Questions at the surface of a MaoC-like domain

The surface our binder covers has two characters. One part is helical, with greasy and aromatic side chains set among acidic and basic ones. The other is the exposed edge of a strand, rich in arginine, where a partner strand can pair backbone to backbone. It belongs to a MaoC-like domain-containing protein from Hyphomicrobiales. Everything said here about structure and binding is computed; nothing was measured in a laboratory.

Target sequence: MATEAEKILSPKETGPILRHHLVEWCAAENDYYNIHYDDRAALEMGLASTPVQGTYKFALFGEMVRAWLKGRGRLLRISASYRKPDFEGASLRLGGEITGREDRVLTISLFLENGSGERTTTGQAVVRLNDDG

Starting binder sequence, a minibinder of 94 residues: MTKEEIKEQIARLLAKKKLPAPDLKELRKLAKQIAEHGAALSASALAIIRALDAIDPDDDAVDEDGNPLIKEVEIEKGKDEDGNPSKTITAKEN

The predicted pose of the binder on its target:
């Protein structure tokens, strides 16, 4: 099966990431670092607002890749680099591009952009496509 | 188990540097239990769990000998070449 014609993953948007999403994320990780939900704490740290967790953004990459795979393979490696914060209220646009292939193993470059088009988080996934089954 | 207990167990598993296959099975089990509670955990919370398992979570994915396809997952935190905080999850196949 040849899948090399598709080099760009379908983009995905989060819609506005709101306070309650960040609080739910704290609960999911059992990590209640209060800059994510307490305006005063965020301001005392010099932040403009409550920031979105890096792990939240990491999970967005994971879900995009999983959805793109649709059972056609498995994720072998995924990474993210957190270059700039994103804040409560942001809508993030996720995307990816296949940048390499060796046999059935694909390397995918990942990014997410804020509303200004800045790539605040970048990453990479390595996936193995099924033999064809 | 209560919602809080389930969340705490998930957090403990995700804090480990290495998760062998039994831990991955337990993580999937806990993810199903939290969903059964009708829990308000966002789809984003479940996506971290799924990122640790590169394959659909409803699996009994095994090789021809009955071994799990994924032997172990390794979780690393560090910095990229520019010094930005980074996270990497690697699945080790059998």
């Amino acid at each position: 099966m040849a899948t090399e014609a598709e080099k760009i993953l379908s983009p995905k948007e989060t819609g506005p990431i709101l306070r309650h999403h960040l609080v739910e994320w704290c609960a999911a990780e059992n990590d209640y670092y209060n800059i994510h939900y307490d305006d005063r704490a965020a301001l005392e740290m010099g932040l403009a607002s409550t920031p979105v967790q890096g792990t939240y953004k990491f999970a967005l990459f994971g879900e995009m890749v999983r959805a793109w795979l649709k059972g056609r393979g498995r994720l072998l490696r995924i990474s993210a680099s957190y270059r700039k914060p994103d804040f409560e209220g942001a809508s993030l646009r996720l995307g990816g591009e296949i940048t390499g292939r060796e046999d059935r193993v694909l390397t995918i470059s990942l990014f997410l952009e804020n509303g200004s088009g800045e790539r605040t988080t970048t990453g990479q996934a390595v996936v193995r496509l099924n033999d064809d089954g | 188990m209560t919602k809080e207990e389930i969340k705490e167990q998930i957090a403990r598993l995700l804090a480990k540097k290495k998760l062998p296959a039994p831990d991955l099975k337990e993580l999937r089990k806990l993810a199903k239990q939290i969903a059964e509670h009708g829990a308000a955990l966002s789809a984003s919370a479940l996506a971290i769990i799924r990122a640790l398992d590169a394959i659909d979570p409803d699996d009994d994915a095994v090789d021809e000998d009955g071994n799990p396809l994924i032997k172990e997952v390794e979780i690393e935190k560090g910095k990229d070449e520019d010094g930005n905080p980074s996270k990497t999850i690697t699945a080790k196949e059998n």

How does the starting design sit in the model? Its helix 3 lies against the target's helices, with Ile48 on the target's Trp25 and Ala59. Its strand 3 pairs with the target's edge strand: binder Pro85, Lys87, Ile89 and Ala91 make backbone hydrogen bonds with target Tyr82, Ala80, Ile78 and Leu76. Near the ends of that strand, acidic binder residues meet target arginines: Asp80 and Asp82 pair with Arg83, and Glu93 with Arg128. This design is our first baseline. Each step tries substitutions on the baseline of the moment, and only a predicted improvement replaces it.

Can the L41I + E93D variant out-bind the baseline?

Prediction: No, it falls short, and the baseline stays. Residue 41, in a loop, moves from slight contact with the target's Ala27 and Ala28 to resting on Glu24. At the end of strand 3, Glu93 lies on the target's Leu76 and forms a salt bridge with Arg128; Asp93 only grazes Arg74 and Arg128. Aspartate keeps the charge but is shorter, which may be why the bridge is lost.

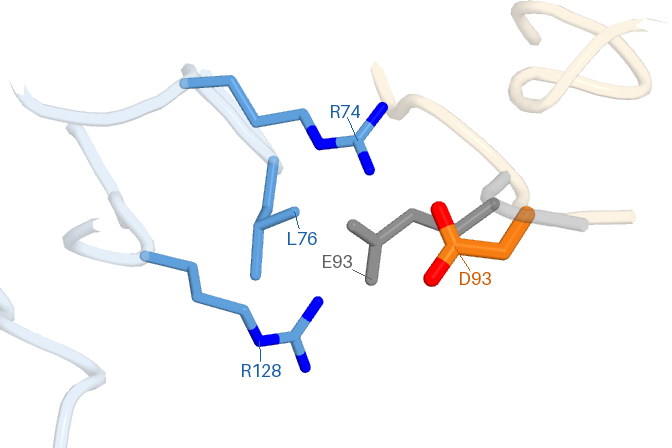
Close-up of E93D near target residues Arg74, Leu76 and Arg128, with the old side chain gray, the new one orange and the target's residues blue. Here and below, any dashes link polar atoms that lie close in one sampled model; the text goes by what most predictions agree on, which may be fewer bonds.

How would you characterise the impact of I48A + N84E on the bound state?

Prediction: It is essentially unaltered, so the baseline stays. On helix 3, Ala48 loses the contact Ile48 had with the target's Trp25 and Ala59. In the loop before strand 3, Glu84 still rests on the target's Arg83, as Asn84 did. A negative charge beside an arginine is favorable, and this perhaps offsets the lost greasy contact.

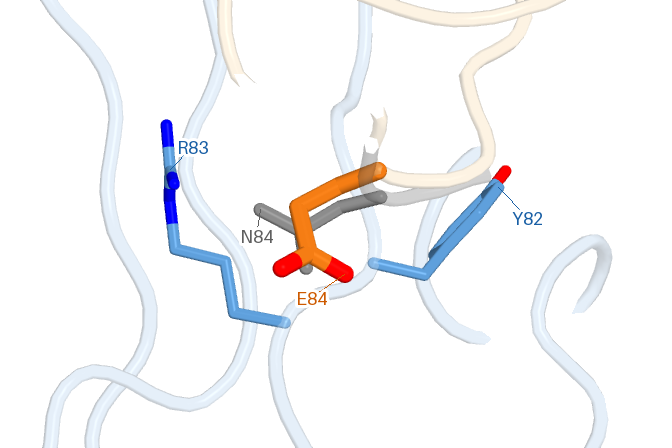
Close-up of N84E beside target residues Tyr82 and Arg83.

Would L13A + I48G tighten or loosen the grip on the target?

Prediction: Loosen it; the baseline stays. Residue 13, on helix 1, has no steady target contact before or after. Gly48 leaves only a faint touch on the target's Ala59. The whole pose shifts: binder Lys7 gains contact with the target's Tyr32, while binder Ala54 loses its backbone hydrogen bond and its contact with Leu75. Glycine has no side chain to fill the space and makes a helix more flexible, a plausible contributor.

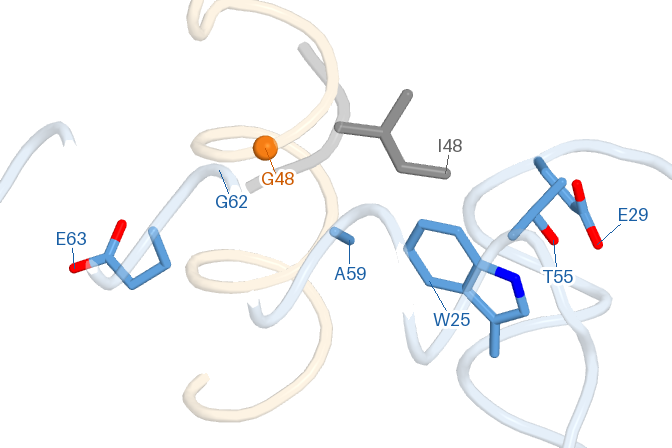
Close-up of I48G with target residues Trp25, Glu29, Thr55, Ala59, Gly62 and Glu63.

Any binding penalty from N84S + E93Q?

Prediction: Yes, a penalty, and the baseline stays. Ser84 has a weaker hold on the target's Arg83 than Asn84 had, and binder Asp80 loses its packing against Ser81. Gln93 touches the target's Arg74 and Leu76 only lightly, without the salt bridge to Arg128. Glutamine is about as long as glutamate but uncharged, so the missing charge probably matters, though the pair is judged together.

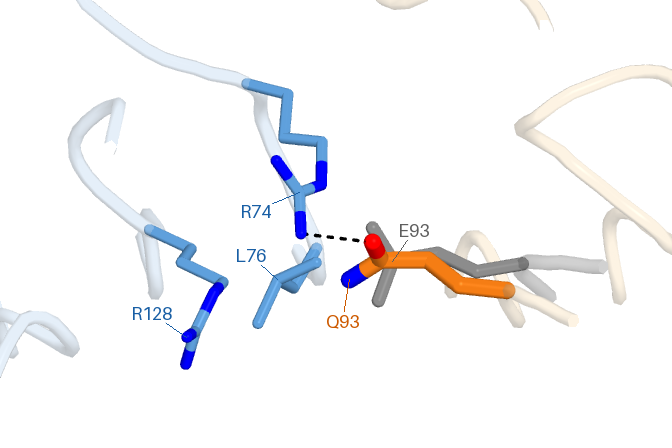
Close-up of E93Q near target residues Arg74, Leu76 and Arg128.

Does D80E + E93T strengthen or weaken the complex with the target?

Prediction: It weakens it, by a large margin, and the baseline stays. In the baseline, loop residue Asp80 hydrogen-bonds to the target's Ser81 and forms a salt bridge with Arg83, while Glu93 bridges to Arg128. For the variant, the model offers no trustworthy placement, so new contacts cannot be read. Threonine's lack of charge at 93 may contribute, but the two substitutions cannot be separated.

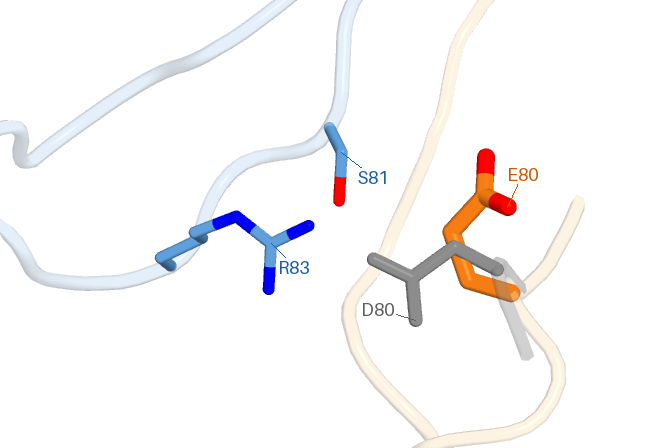
Close-up of D80E near target residues Ser81 and Arg83.

Can the R50H + S86W variant out-bind the baseline?

Prediction: No, it roughly ties, and the baseline stays. On helix 3, Arg50 lies against the target's Arg66, a like charge; His50 only brushes Glu63 and Arg66. On strand 3, Trp86 keeps Ser86's contact with the target's Ser81. Nearby, binder Asp80 loses its contacts with Ser81, and Asp82 its salt bridge with Arg83. Easing the arginine-arginine repulsion may compensate for some of that, but the contacts do not settle it.

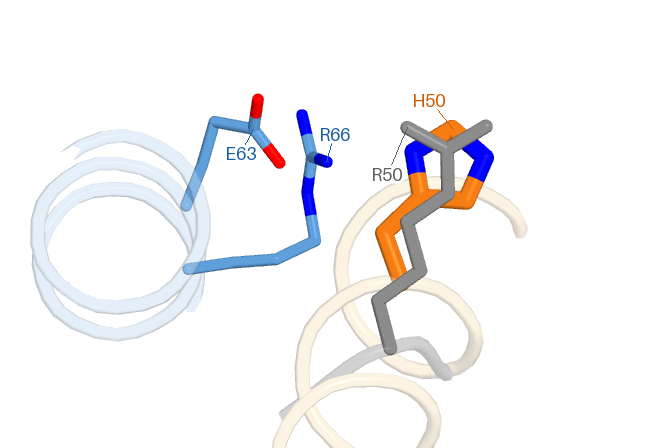
Close-up of R50H beside target residues Glu63 and Arg66.

How would you characterise the impact of A91G + E93L on the bound state?

Prediction: It is destabilised, and the baseline stays. Gly91 keeps the strand's backbone hydrogen bond with the target's Leu76 but loses the side-chain contact there. Leu93 still lies on Leu76, yet has no salt bridge with Arg128. A greasy side chain cannot replace a charge facing an arginine, which is a likely part of the loss.

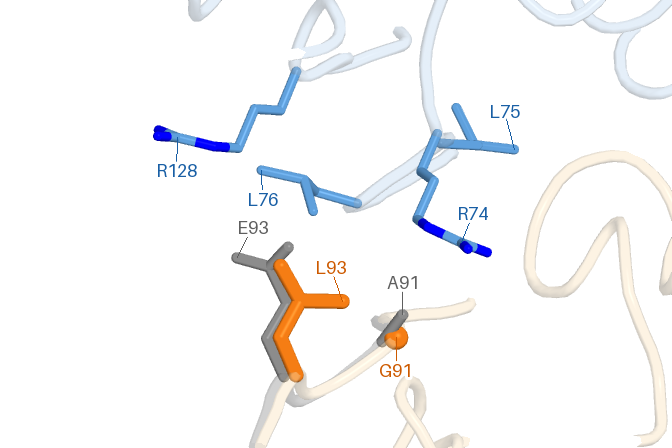
Close-up of E93L and A91G with target residues Arg74, Leu75, Leu76 and Arg128.

Would A54P + E93F tighten or loosen the grip on the target?

Prediction: Loosen it, severely; the baseline stays. Ala54, on helix 3, makes a backbone hydrogen bond with the target's Leu75 and rests against it, while Glu93 bridges to Arg128. The variant has no dependable modelled placement. Proline tends to disrupt a helix, and phenylalanine brings no charge; either could be to blame.

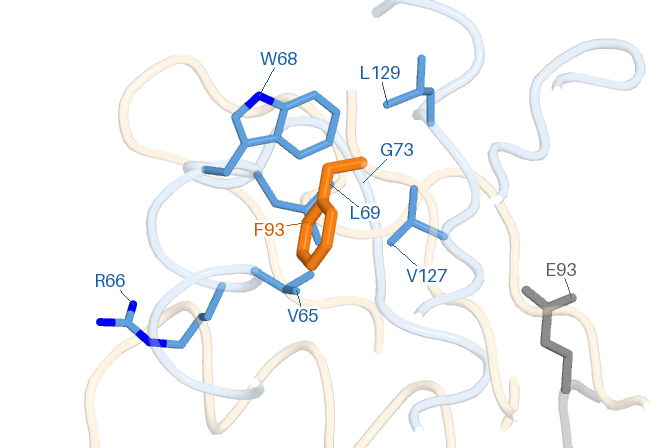
Close-up of E93F, laid onto the earlier design's pose, with target residues Val65, Arg66, Trp68, Leu69, Gly73, Val127 and Leu129.

Any binding penalty from D80E + E93R?

Prediction: Yes, a large one, and the baseline stays. The starting contacts are the familiar ones: Asp80 with the target's Ser81 and Arg83, Glu93 with Leu76 and Arg128. Again the variant's placement is too uncertain to read. Arg93 would put a positive charge where the target is already positive, so repulsion is a reasonable suspicion, with D80E still a possible partner in the damage.

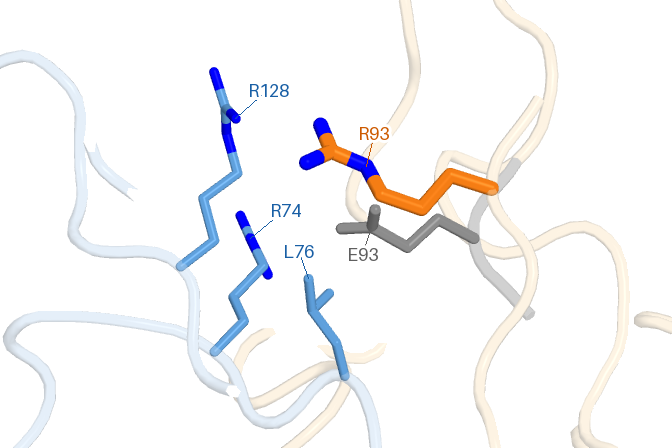
Close-up of E93R near target residues Arg74, Leu76 and Arg128.

Does A45V + E93Y strengthen or weaken the complex with the target?

Prediction: It weakens it greatly, and the baseline stays. Ala45, on helix 3, has only light contact with the target's Trp25 and Ala28, and Glu93 holds its usual salt bridge. No reliable placement emerges for the variant. Tyrosine lacks glutamate's negative charge, which may be part of the story; the share due to Val45 is unknown.

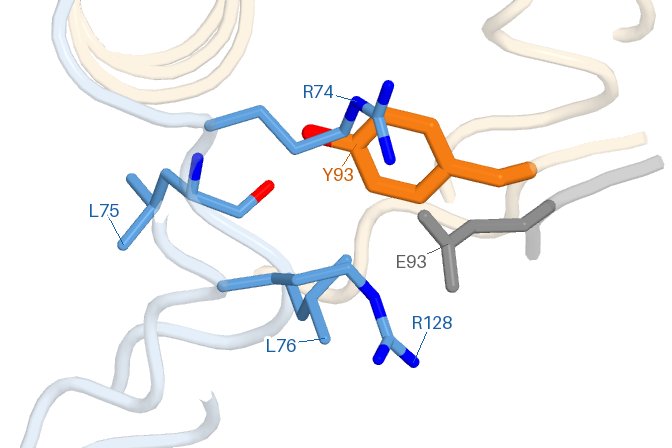
Close-up of E93Y, laid onto the earlier design's pose, with target residues Arg74, Leu75, Leu76 and Arg128.

Can the L69I + E93A variant out-bind the baseline?

Prediction: No, it falls short, and the baseline stays. Loop residue 69 goes from resting on the target's Arg74 to a light touch. Ala93 makes no steady contact, giving up both Leu76 and the salt bridge with Arg128. Alanine is small and uncharged, so it probably cannot do either job.

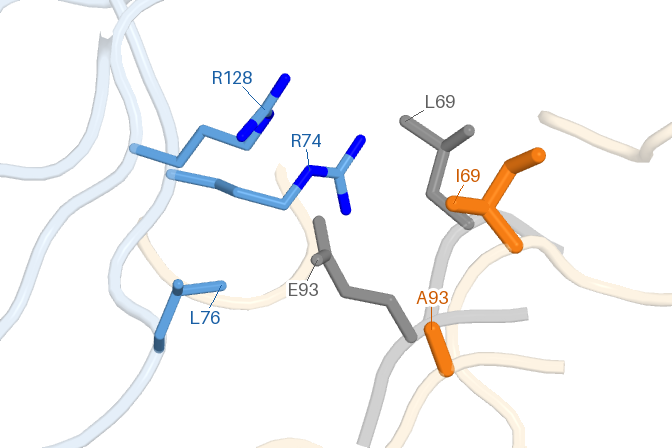
Close-up of E93A and L69I with target residues Arg74, Leu76 and Arg128.

How would you characterise the impact of A54L + K87Q on the bound state?

Prediction: It is stabilised, and this variant becomes the new baseline. Leu54 keeps the backbone hydrogen bond with the target's Leu75 and now covers Arg66 as well as Leu75. On strand 3, Gln87 keeps Lys87's contact with Phe58 and its backbone hydrogen bond with Ala80. Elsewhere, binder Ser42 gains a backbone hydrogen bond with Ala28 and contact with Glu29, and Ala43 settles on Trp25. Leucine's larger greasy surface is a likely help, though K87Q came with it.

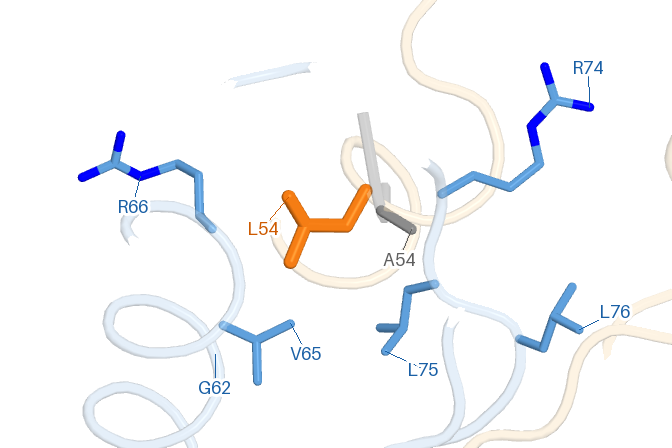
Close-up of A54L with target residues Gly62, Val65, Arg66, Arg74, Leu75 and Leu76.

Would Q87D + E93D tighten or loosen the grip on the target?

Prediction: Loosen it; the baseline from the previous step stays. Asp87 keeps Gln87's contacts with the target's Phe58 and Ala80, and even adds a hydrogen bond to Tyr82. Against that, Asp93 only skims Leu76 and Arg128, losing the salt bridge, and binder Ser42 loses its backbone hydrogen bond with Ala28. The shorter acid at 93 may again cost more than the new bond returns.

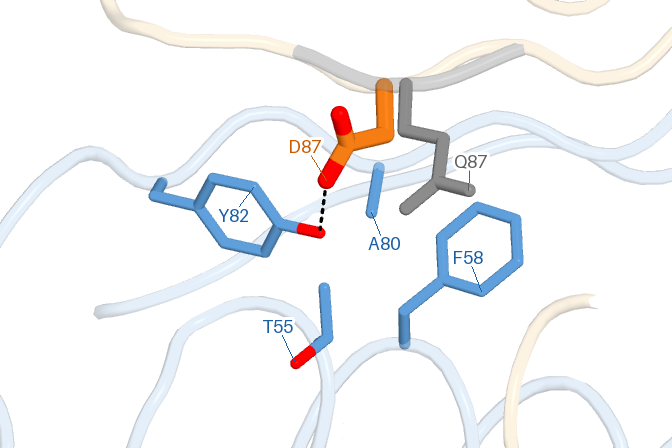
Close-up of Q87D with target residues Thr55, Phe58, Ala80 and Tyr82.

Any binding penalty from L41I + L69M?

Prediction: Yes, a penalty, and the baseline stays. Both loop residues touch the target only faintly before and after, residue 41 at Ala28 and residue 69 at Arg74. Binder Ala43 even gains contact with Ala28. The contacts do not explain this result.

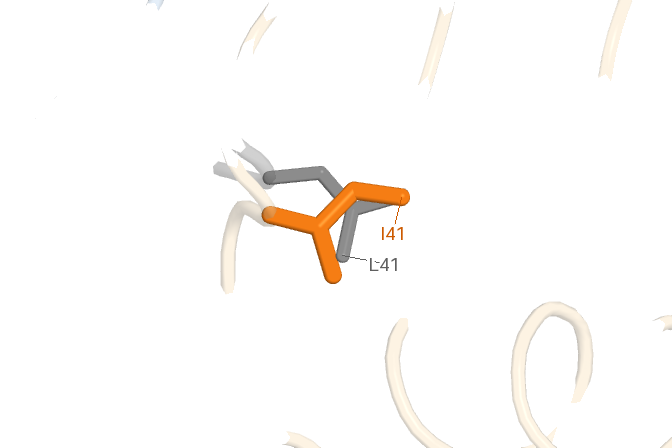
Close-up of L41I, where no target residue is close enough to be drawn.

Does A43G + D53E strengthen or weaken the complex with the target?

Prediction: It strengthens it, so this variant becomes the baseline. At the start of helix 3, Gly43 keeps only light contact with the target's Trp25, Ala28 and Glu29, less than Ala43 had. Further along, Asp53 has no steady target contact, whereas Glu53 forms a salt bridge with Arg66. Glutamate's extra length probably lets its charge reach the arginine; what Gly43 contributes is unresolved.

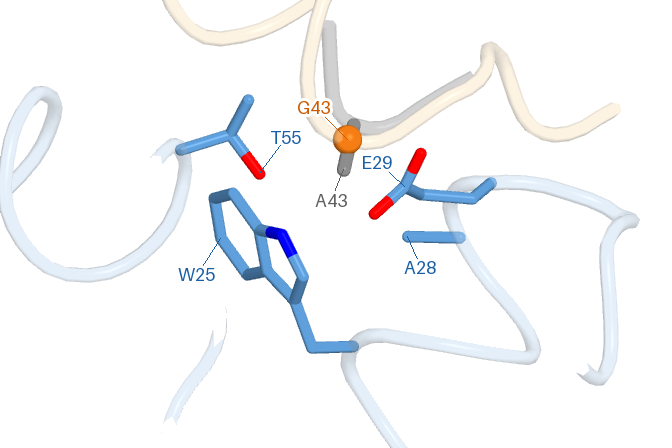
Close-up of A43G with target residues Trp25, Ala28, Glu29 and Thr55.

Can the R50D + T90S variant out-bind the baseline?

Prediction: No, it falls short, and the baseline stays. In this baseline Arg50 forms a salt bridge with the target's Glu63, makes a backbone hydrogen bond to Arg66 and lies against it. Asp50 merely grazes Arg66. Ser90, on strand 3, sits more firmly on Arg77 than Thr90 did, while binder Ser44 loses Thr55. Reversing the charge removes the attraction to Glu63, a likely cost.

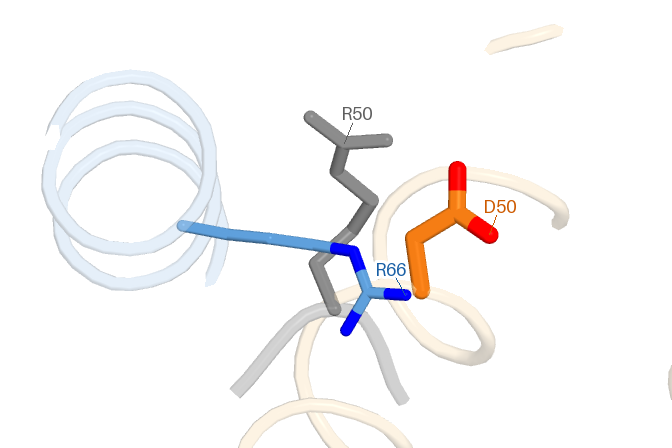
Close-up of R50D beside target residue Arg66, with the old binder laid onto the new pose.

How would you characterise the impact of E74K + T90S on the bound state?

Prediction: It is about unaltered, and the baseline stays. Residue 74, on strand 2, has no steady target contact as either glutamate or lysine, so its change of charge has little nearby to act on. Ser90 again gains contact with the target's Arg77, without a visible benefit overall.

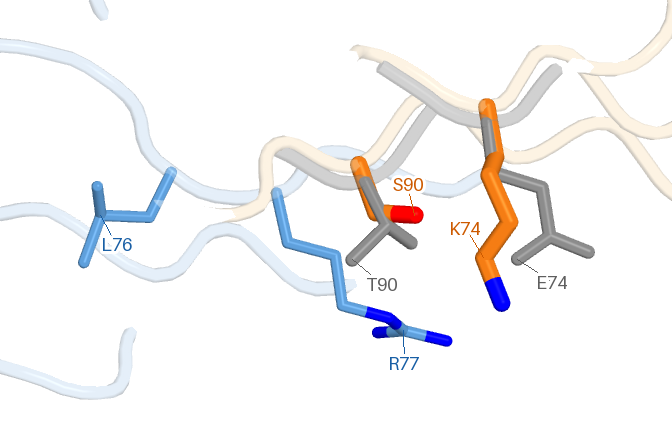
Close-up of T90S and E74K with target residues Leu76 and Arg77.

The best design is therefore the one carrying A54L + K87Q and A43G + D53E, predicted to bind far better than the start.

Final binder sequence: MTKEEIKEQIARLLAKKKLPAPDLKELRKLAKQIAEHGAALSGSALAIIRALELIDPDDDAVDEDGNPLIKEVEIEKGKDEDGNPSQTITAKEN

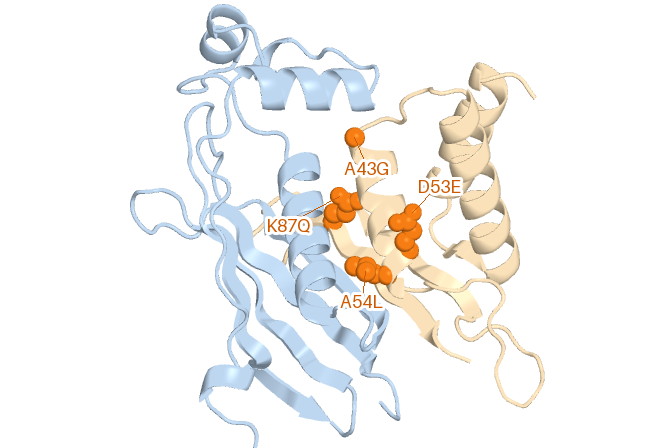
The whole final complex, target pale blue and binder pale orange, with the side chains that differ from the start shown as orange spheres.

What, then, does this target want from a binder? The predictions favor a strand along its exposed edge, with binder residues 85, 87, 89 and 91 keeping their backbone hydrogen bonds. At 87, glutamine belongs to an improved pair, while aspartate appears in a weaker one. At 93, they favor glutamate, long and negative, facing the target's Arg74 and Arg128. Every replacement tried there, whether shorter, neutral, greasy, aromatic or positive, sits in a weaker variant, though always with a second substitution.

On helix 3, they favor a large greasy residue at 54, against the target's Leu75 and Arg66, and glutamate at 53 to reach Arg66. Proline at 54 is best avoided. Arginine suits 50, where it can pair with the target's Glu63; histidine tied in an earlier baseline, and aspartate came with a loss. At 48, alanine appears tolerable, glycine riskier. In the loop, aspartate at 80 looks worth keeping, since both variants with glutamate there fared far worse, but each also changed 93. Residues 41 and 69 remain open questions: their substitutions came with losses that their faint contacts do not clearly explain.